An arginine projecting from a helix, next to a short glycine-phenylalanine-serine loop, was the most distinctive residue of this site on MntR, a bacterial transcriptional regulator. The binder was an antibody Fv. Every structure and binding outcome described here was predicted by computation, with no affinity measurement to support it.

Target sequence: MDIHESGEMYLETILRLSLKNEIVRSIDIAQEMGFSKPSISRAMKTLKENGYITINPDTGSIKLLEKGKEVAEKIYERHQVLTKCIEYLGVPHDKAQDDACRIEHVISDESFEALKSHMKEHRKEEGWS

Starting Fv: VH: QVQLQESGPGLVKPSETLSLTCTVSGFTFTILEIHWVRQAPGKGLEWLGVIDPDGNTYYNTPFTSRLTISVDTSKNQFSLKLSSVTAADTAVYYCARLGSSSIDHWGQGTLVTVSS VL: EIVLTQSPDFQSVTPKEKVTITCRASQSVINSLHWYQQKPDQSPKLLIKHASESVSGIPSRFSGSGSGTDFTLTINSLEAEDAATYYCQQIYEDLSTFGQGTKLEIK

A model of the two together, with the target as the first chain:
Amino acid sequence: MDIHESGEMYLETILRLSLKNEIVRSIDIAQEMGFSKPSISRAMKTLKENGYITINPDTGSIKLLEKGKEVAEKIYERHQVLTKCIEYLGVPHDKAQDDACRIEHVISDESFEALKSHMKEHRKEEGWS
Amino acid sequence: QVQLQESGPGLVKPSETLSLTCTVSGFTFTILEIHWVRQAPGKGLEWLGVIDPDGNTYYNTPFTSRLTISVDTSKNQFSLKLSSVTAADTAVYYCARLGSSSIDHWGQGTLVTVSS
Amino acid sequence: EIVLTQSPDFQSVTPKEKVTITCRASQSVINSLHWYQQKPDQSPKLLIKHASESVSGIPSRFSGSGSGTDFTLTINSLEAEDAATYYCQQIYEDLSTFGQGTKLEIK
Repeated sequence: MDIHESGEMYLETILRLSLKNEIVRSIDIAQEMGFSKPSISRAMKTLKENGYITINPDTGSIKLLEKGKEVAEKIYERHQVLTKCIEYLGVPHDKAQDDACRIEHVISDESFEALKSHMKEHRKEEGWS
Repeated sequence: QVQLQESGPGLVKPSETLSLTCTVSGFTFTILEIHWVRQAPGKGLEWLGVIDPDGNTYYNTPFTSRLTISVDTSKNQFSLKLSSVTAADTAVYYCARLGSSSIDHWGQGTLVTVSS
Repeated sequence: EIVLTQSPDFQSVTPKEKVTITCRASQSVINSLHWYQQKPDQSPKLLIKHASESVSGIPSRFSGSGSGTDFTLTINSLEAEDAATYYCQQIYEDLSTFGQGTKLEIK
């Protein structure tokens, strides 16, 4: 079963939280995303059943499996590149992040790679390291 | 900013289906958790159900046979249908967005009267 | 189903007084309990989230406390515009519930 946009957001959120916290649980994800705990708990069960994450049955600790990490890292990179691209066009940071969040899940790999390459070329022209 | 607006007929005949639409605007995320709540005249708030970010629905027990909540994601429109209505279903109906794990935005509400 | 029981159902209060409203859950909801204010002919408005967290734009005279099964909403110095009905809500499990409401009127 293919993962949906919501699943990509959950996996990216797990990745981000794992960088700052030793333990990530459903309640932490719910607080970060602003959704209800029961909604997030159901989503985590689905991600576990589809092989994206593990959930420790005693502690509730959530860890990304390789399949989940691949998705999370892909979306995380898209978010970073798209945010910078939109900011370069003169859009304030907060709006650029919001728009990047909307685009990162639907942009094709081909379009994203072309955009990334264009941004890389433009950085060299402006003297960015 | 986020705005929710309920719409639908204000008068519904007994035994027919009450049908409401909630249009959400001003929100930058495409994935929402939407709750439906009603309030009969002079009464308290009654939770009807929710559609979660993954499209799953959960209904309050008295309504499981009559209530359908759905979403058209292409239009950011949420729908509520309540079948076989009676006068007891006369109420103000609200759609509401869950944010910060609590209901932080409410629609204005729309009164539906069930009467012959 | 988690039943939320508020006390009192109704209270007539004097401005500047401290007002306390309680909400008791039939089983633990930890801190997944939220408070709402509803004025006549208006939609409810979020006052306190997660039992005790402040909400932007809400006057500081409103505060919440409690966890588990026993929760309290406090209005430290009541103002005339606080005449309203107050509801607690749990969003702890799949089926959410509201308390029956507490109506405050000004003496």

Binder residues carry the prefix VH or VL and are numbered sequentially along each chain, not by an antibody scheme. Residues without a prefix belong to MntR.

In the starting model the arginine, R42, formed salt bridges with VH D52 and VL D94. CDR-H3 lay along the G34-F35-S36 loop, VH E33 hydrogen-bonded to S36 and S39, and VH I31 rested against E5, S6 and M9 on the first helix. Each variant was built from and compared with the template, meaning the best design up to that point.

VH S100T, in CDR-H3, was predicted to diminish binding. The serine had made a backbone-to-backbone hydrogen bond with G34, and with threonine the complex could not be modelled reliably. A branched side chain can restrict the backbone that carries it, so the added methyl may have disturbed this pairing. The serine was kept.

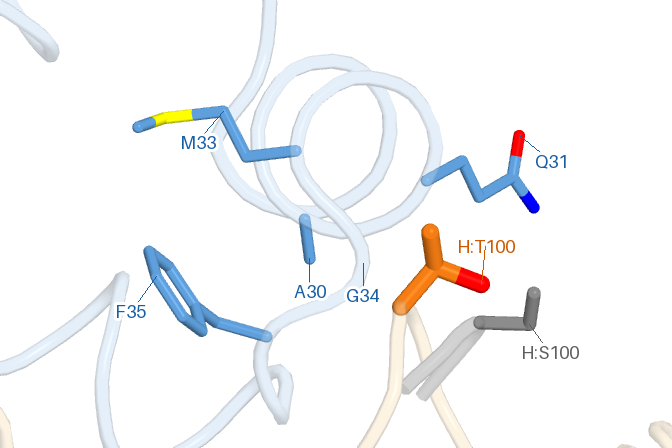
VH S100T laid onto the template's pose near MntR M33, G34 and F35, with the old side chain in gray, the new one in orange and target residues in blue. In every panel, a dashed line is a polar contact in that particular model; the text counts only contacts that most of the models share.

At the neighbouring position, VH S101G gave a predicted gain. The serine hydroxyl had hydrogen-bonded to the backbone of A30 and F35, whereas glycine retained only the main-chain bond to G34. Losing bonds does not explain an improvement, but glycine's small size and flexibility may have let CDR-H3 settle more comfortably against the target loop. This variant became the template.

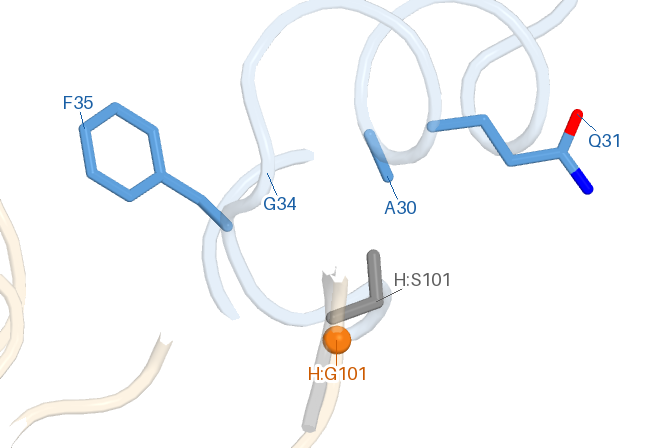
VH S101G beside MntR A30, Q31, G34 and F35.

Replacing that glycine through VH G101T brought a large predicted loss. Where the template had a backbone bond to G34, the variant had no dependable pose. With glycine ahead of serine and far ahead of threonine, the position appeared to have little tolerance for a side chain, especially one branched close to the backbone.

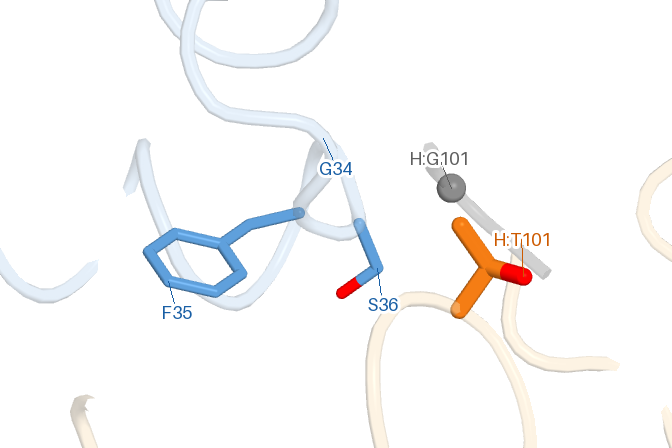
VH G101T with the MntR loop residues G34, F35 and S36.

Together, VH E33D and VH D54N were predicted to diminish binding sharply. VH E33 in CDR-H1 had bonded to the side chains of S36 and S39 and to the backbone of S36, while VH D54 in CDR-H2 had bonded to S6 and Y10. No trustworthy complex emerged for the pair. One substitution shortened a carboxylate's reach and the other removed a charge, and this variant alone could not separate their effects.

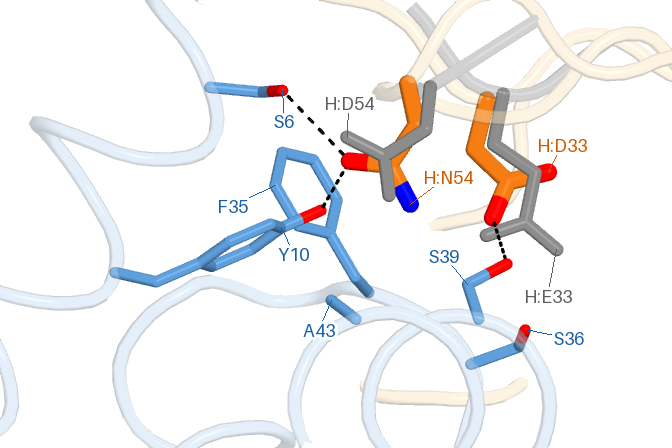
VH E33D and VH D54N among MntR S6, Y10, F35, S36 and S39.

The combination of VH F29Y and VH Y58L was predicted to boost binding. Neither aromatic residue at VH position 29 touched the target consistently. VH Y58 in CDR-H2 had both hydrogen-bonded to R42 and packed against it, and leucine preserved just the packing. The hydroxyl therefore seemed dispensable, perhaps because two aspartates already met the arginine's polar needs. Neither substitution could be credited separately, and both were carried forward.

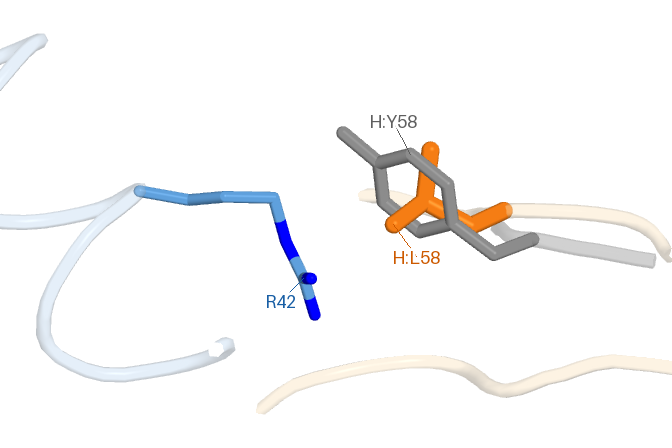
VH Y58L next to MntR R42.

A large predicted loss followed from VH D52W. The aspartate had supplied one of the two salt bridges to R42, and the tryptophan variant could not be placed on the target with confidence. The substitution removed a complementary charge and put a bulky ring in a polar spot, either of which could have been responsible.

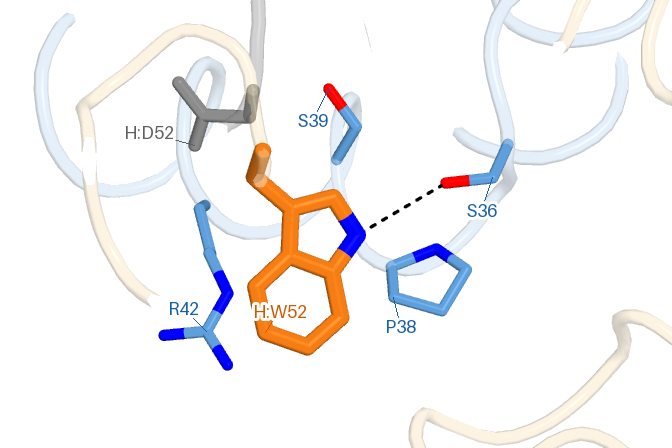
VH D52W with MntR S36, P38, S39 and R42.

VH D54V left predicted binding about the same. The aspartate had hydrogen-bonded to S6 and Y10 and leaned against the Y10 ring; valine kept the ring contact and gave up both bonds. Those bonds may have been worth little, as often happens when water can serve the same groups equally well. The template was unchanged.

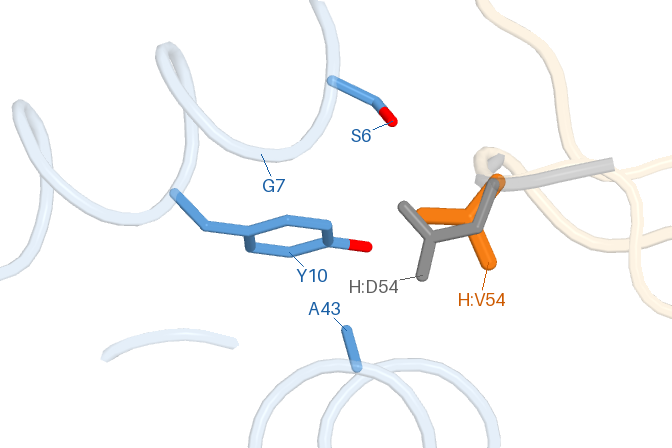
VH D54V near MntR S6, G7 and Y10.

VH D54N on its own also made no appreciable difference to the prediction. Asparagine held the hydrogen bond to S6 but lost the contacts with Y10, so this position had accepted acidic, neutral polar and hydrophobic side chains. The result pointed to VH E33D as the likelier cause of the earlier pair's loss, although the template had changed in between. VH D54 stayed.

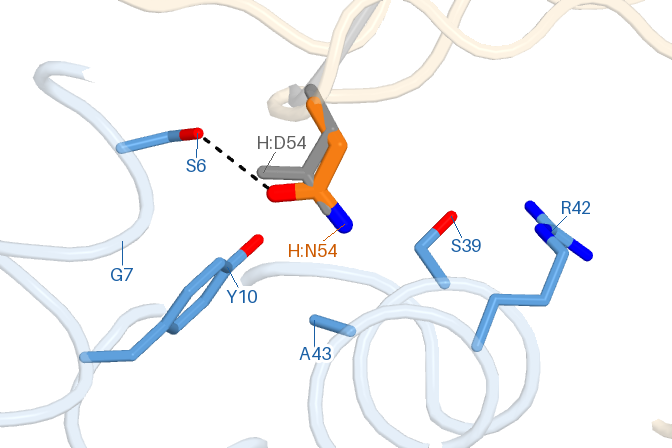
VH D54N with MntR S6, Y10, S39 and R42.

Enlarging a CDR-H2 side chain with VH L58W was predicted to diminish binding. Leucine and tryptophan both lay against R42, so the contacts offered no clear explanation. Possibly the indole, larger than either the leucine or the original tyrosine, was harder to accommodate around the arginine and its acidic partners.

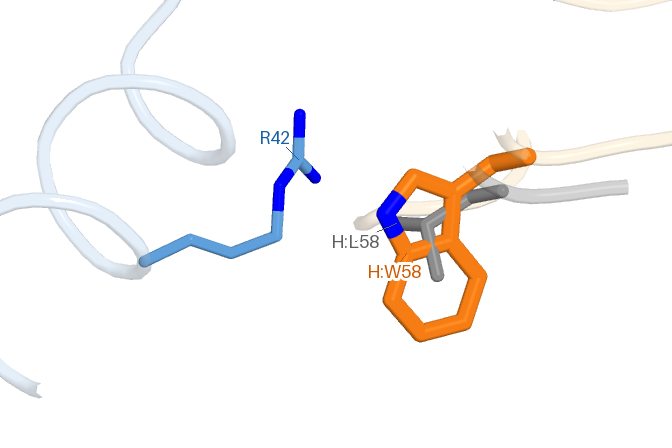
VH L58W alongside MntR R42.

Pairing VH P53A with VH G101I produced a large predicted loss. The proline had packed against F35, but alanine made no lasting contact. Isoleucine now lay against F35, where glycine had only grazed G34 and F35 in this template.

The whole pose also shifted. VH I31 moved from E5 and S6 to Y10 and F35, and VH E33 lost its bond to the S36 backbone while gaining a salt bridge to R42. The new contacts evidently did not compensate. The outcome fitted a preference for glycine at VH position 101, but the missing proline could have mattered as much.

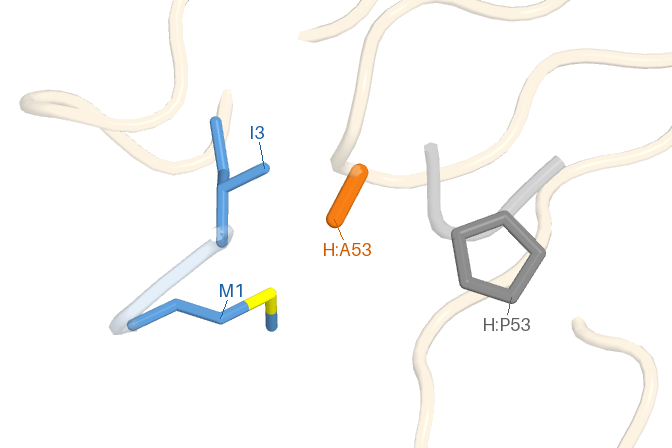
VH P53A, with the template laid onto the variant's pose and MntR M1 and I3 drawn.

VH P53M alone was predicted to diminish binding greatly. The template's proline sat against F35, whereas the methionine variant yielded no reliable pose. Since methionine is also nonpolar, hydrophobicity was apparently not enough. Proline probably offered a compact surface to the phenyl ring while holding CDR-H2 in shape beside VH D52.

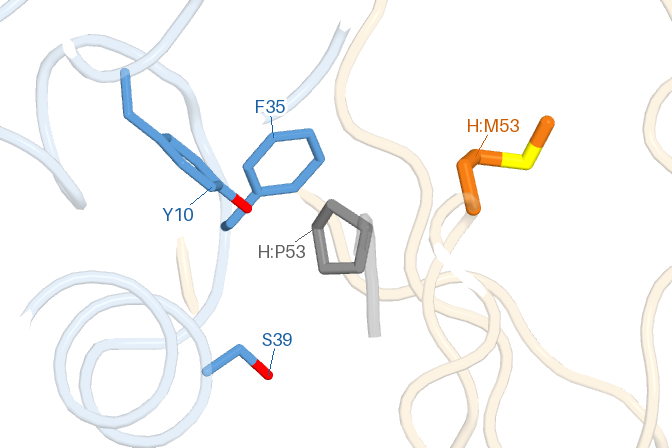
VH P53M laid onto the template's pose, near MntR Y10, F35 and S39.

In CDR-L3, VL E93I led to a large predicted loss. Both side chains only brushed P38, and the clearer change lay next door, where VL D94 lost its salt bridge to R42. VH D52 picked up packing against S39. The glutamate may have helped position its neighbour or added to the negative charge around the arginine, so its sparse contacts were a poor guide to its importance.

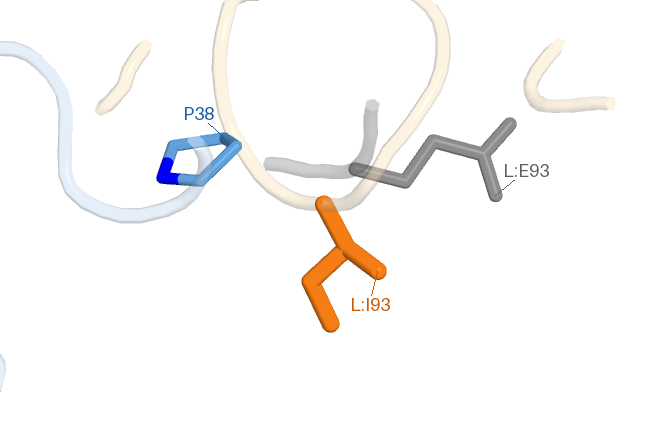
VL E93I beside MntR P38.

For VL D94W, the predicted loss was again large. Tryptophan could not replace the aspartate's salt bridge to R42, and the modelling settled on no convincing complex. This mirrored VH D52W and suggested that the arginine needed an acidic partner from each chain, although both tests confounded loss of charge with added bulk.

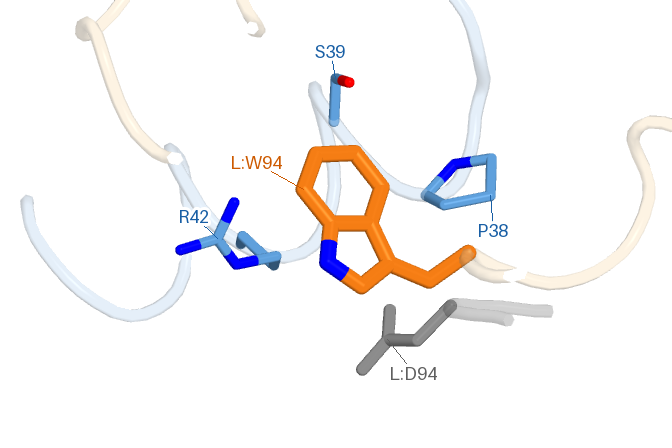
VL D94W with MntR P38, S39 and R42.

Combining VH E33D with VH P53M was predicted to diminish binding severely. The original residues had engaged S36, S39 and F35, and the variant's placement was too uncertain to assign new contacts. Because VH P53M had already caused a large loss by itself, this result added no independent evidence about the shorter acid.

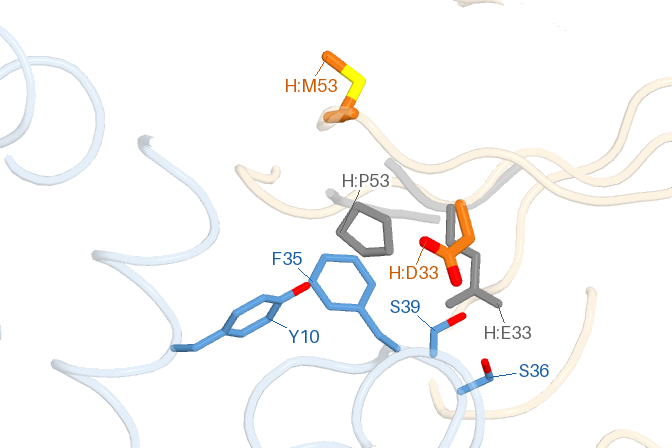
VH E33D and VH P53M laid onto the template's pose, with MntR Y10, F35, S36 and S39.

VH V50Q, in CDR-H2, resulted in a large predicted loss. Valine had scarcely reached R42, while glutamine formed hydrogen bonds to S36 and S39, and VH E33 and VH D52 gained packing against those serines. However, R42 lost both its contact with VH L58 and its salt bridge to VL D94. As with VL E93I, disruption around the arginine seemed to outweigh the added contacts.

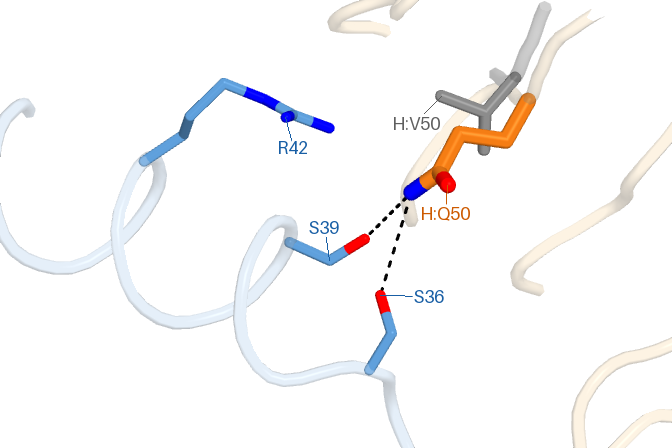
VH V50Q among MntR S36, S39 and R42.

In CDR-L1, VL S32E was predicted to boost binding. Serine had made no persistent contact, and glutamate only skimmed I27. Elsewhere, VH D52 gained a hydrogen bond and packing with S39, while VH D54 let go of S6 and Y10. So light a touch on I27 hardly explained the gain; a small adjustment toward S39 or a longer-range effect of the charge may have contributed. The substitution joined the template.

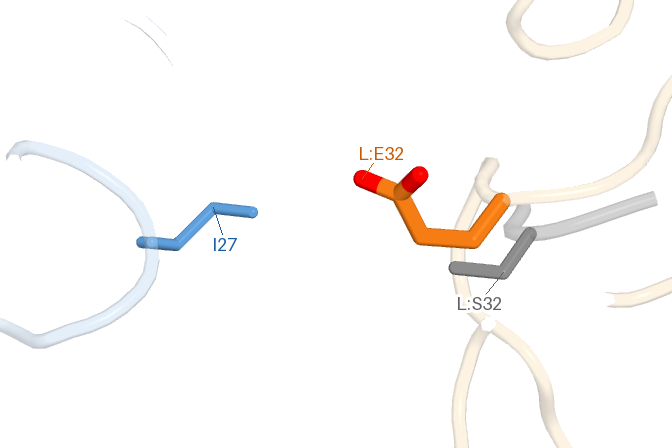
VL S32E near MntR I27.

With VH T28R and VL Y92I together, predicted binding was essentially unchanged. VH T28 had no stable contact in this template, whereas arginine packed against D98, formed a salt bridge with it and bonded to R102 through its backbone. VL position 92 remained in marginal contact with P38.

Meanwhile VH D54 recovered its contacts with S6 and Y10, but VH Y29 lost the packing it had acquired against R102, and VH D52 lost its contacts with S39. These exchanges may have cancelled out, or the two substitutions may have offset each other. Neither was kept.

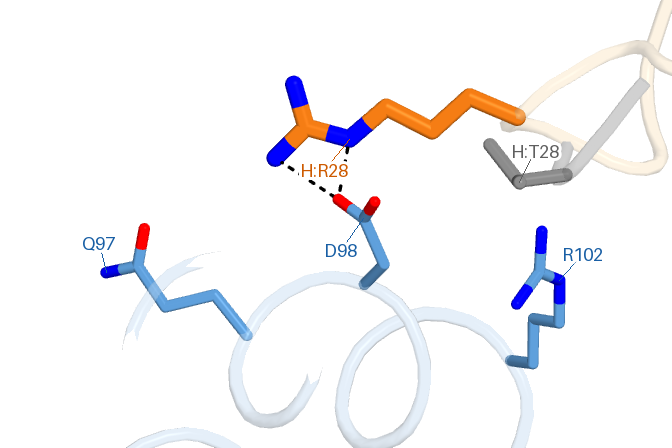
VH T28R, with the template laid onto the variant's pose and MntR Q97, D98 and R102 drawn.

The best design overall thus carried VH F29Y, VH Y58L, VH S101G and VL S32E. It showed a large predicted gain over the starting Fv, and its interface was modelled with moderate confidence.

Final Fv: VH: QVQLQESGPGLVKPSETLSLTCTVSGFTYTILEIHWVRQAPGKGLEWLGVIDPDGNTLYNTPFTSRLTISVDTSKNQFSLKLSSVTAADTAVYYCARLGSGSIDHWGQGTLVTVSS VL: EIVLTQSPDFQSVTPKEKVTITCRASQSVINELHWYQQKPDQSPKLLIKHASESVSGIPSRFSGSGSGTDFTLTINSLEAEDAATYYCQQIYEDLSTFGQGTKLEIK

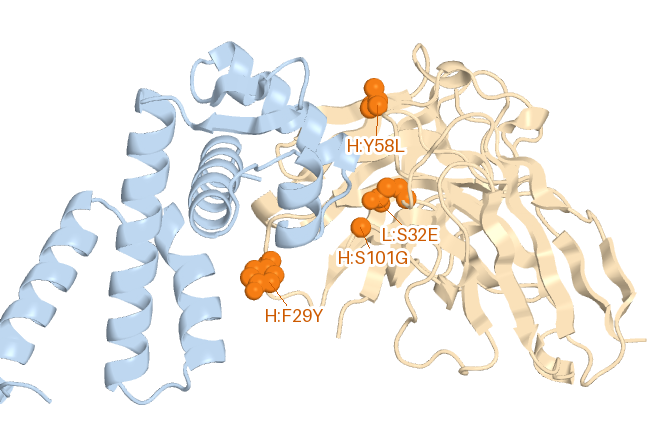
The whole final complex, with MntR in pale blue, the Fv in pale orange and the side chains that differ from the start as orange spheres.

Above all, the predictions favored a binder that held R42 between two small acidic side chains, VH D52 and VL D94. The surroundings mattered too, with glutamate preferred to isoleucine at VL position 93, valine to glutamine at VH position 50, and leucine to tryptophan at VH position 58. Along the target loop, they favored VH S100 and VH G101 for backbone pairing with G34, and the compact ring of VH P53 against F35. The full reach of VH E33 toward S36 also appeared valuable, though it was never tested alone.

Further packing in the final model came from VH L98 on F35 and S36, VH I31 on M1, S6 and M9, VH Y29 on R102 and the framework residue VH T73 on M1, but no variant isolated these contributions. Glutamate was favored over serine at VL position 32, and VH position 54 tolerated varied chemistry. The predictions argued against tryptophan around R42, branched side chains where CDR-H3 met G34, and new hydrogen bonds that came at the cost of a salt bridge to the arginine.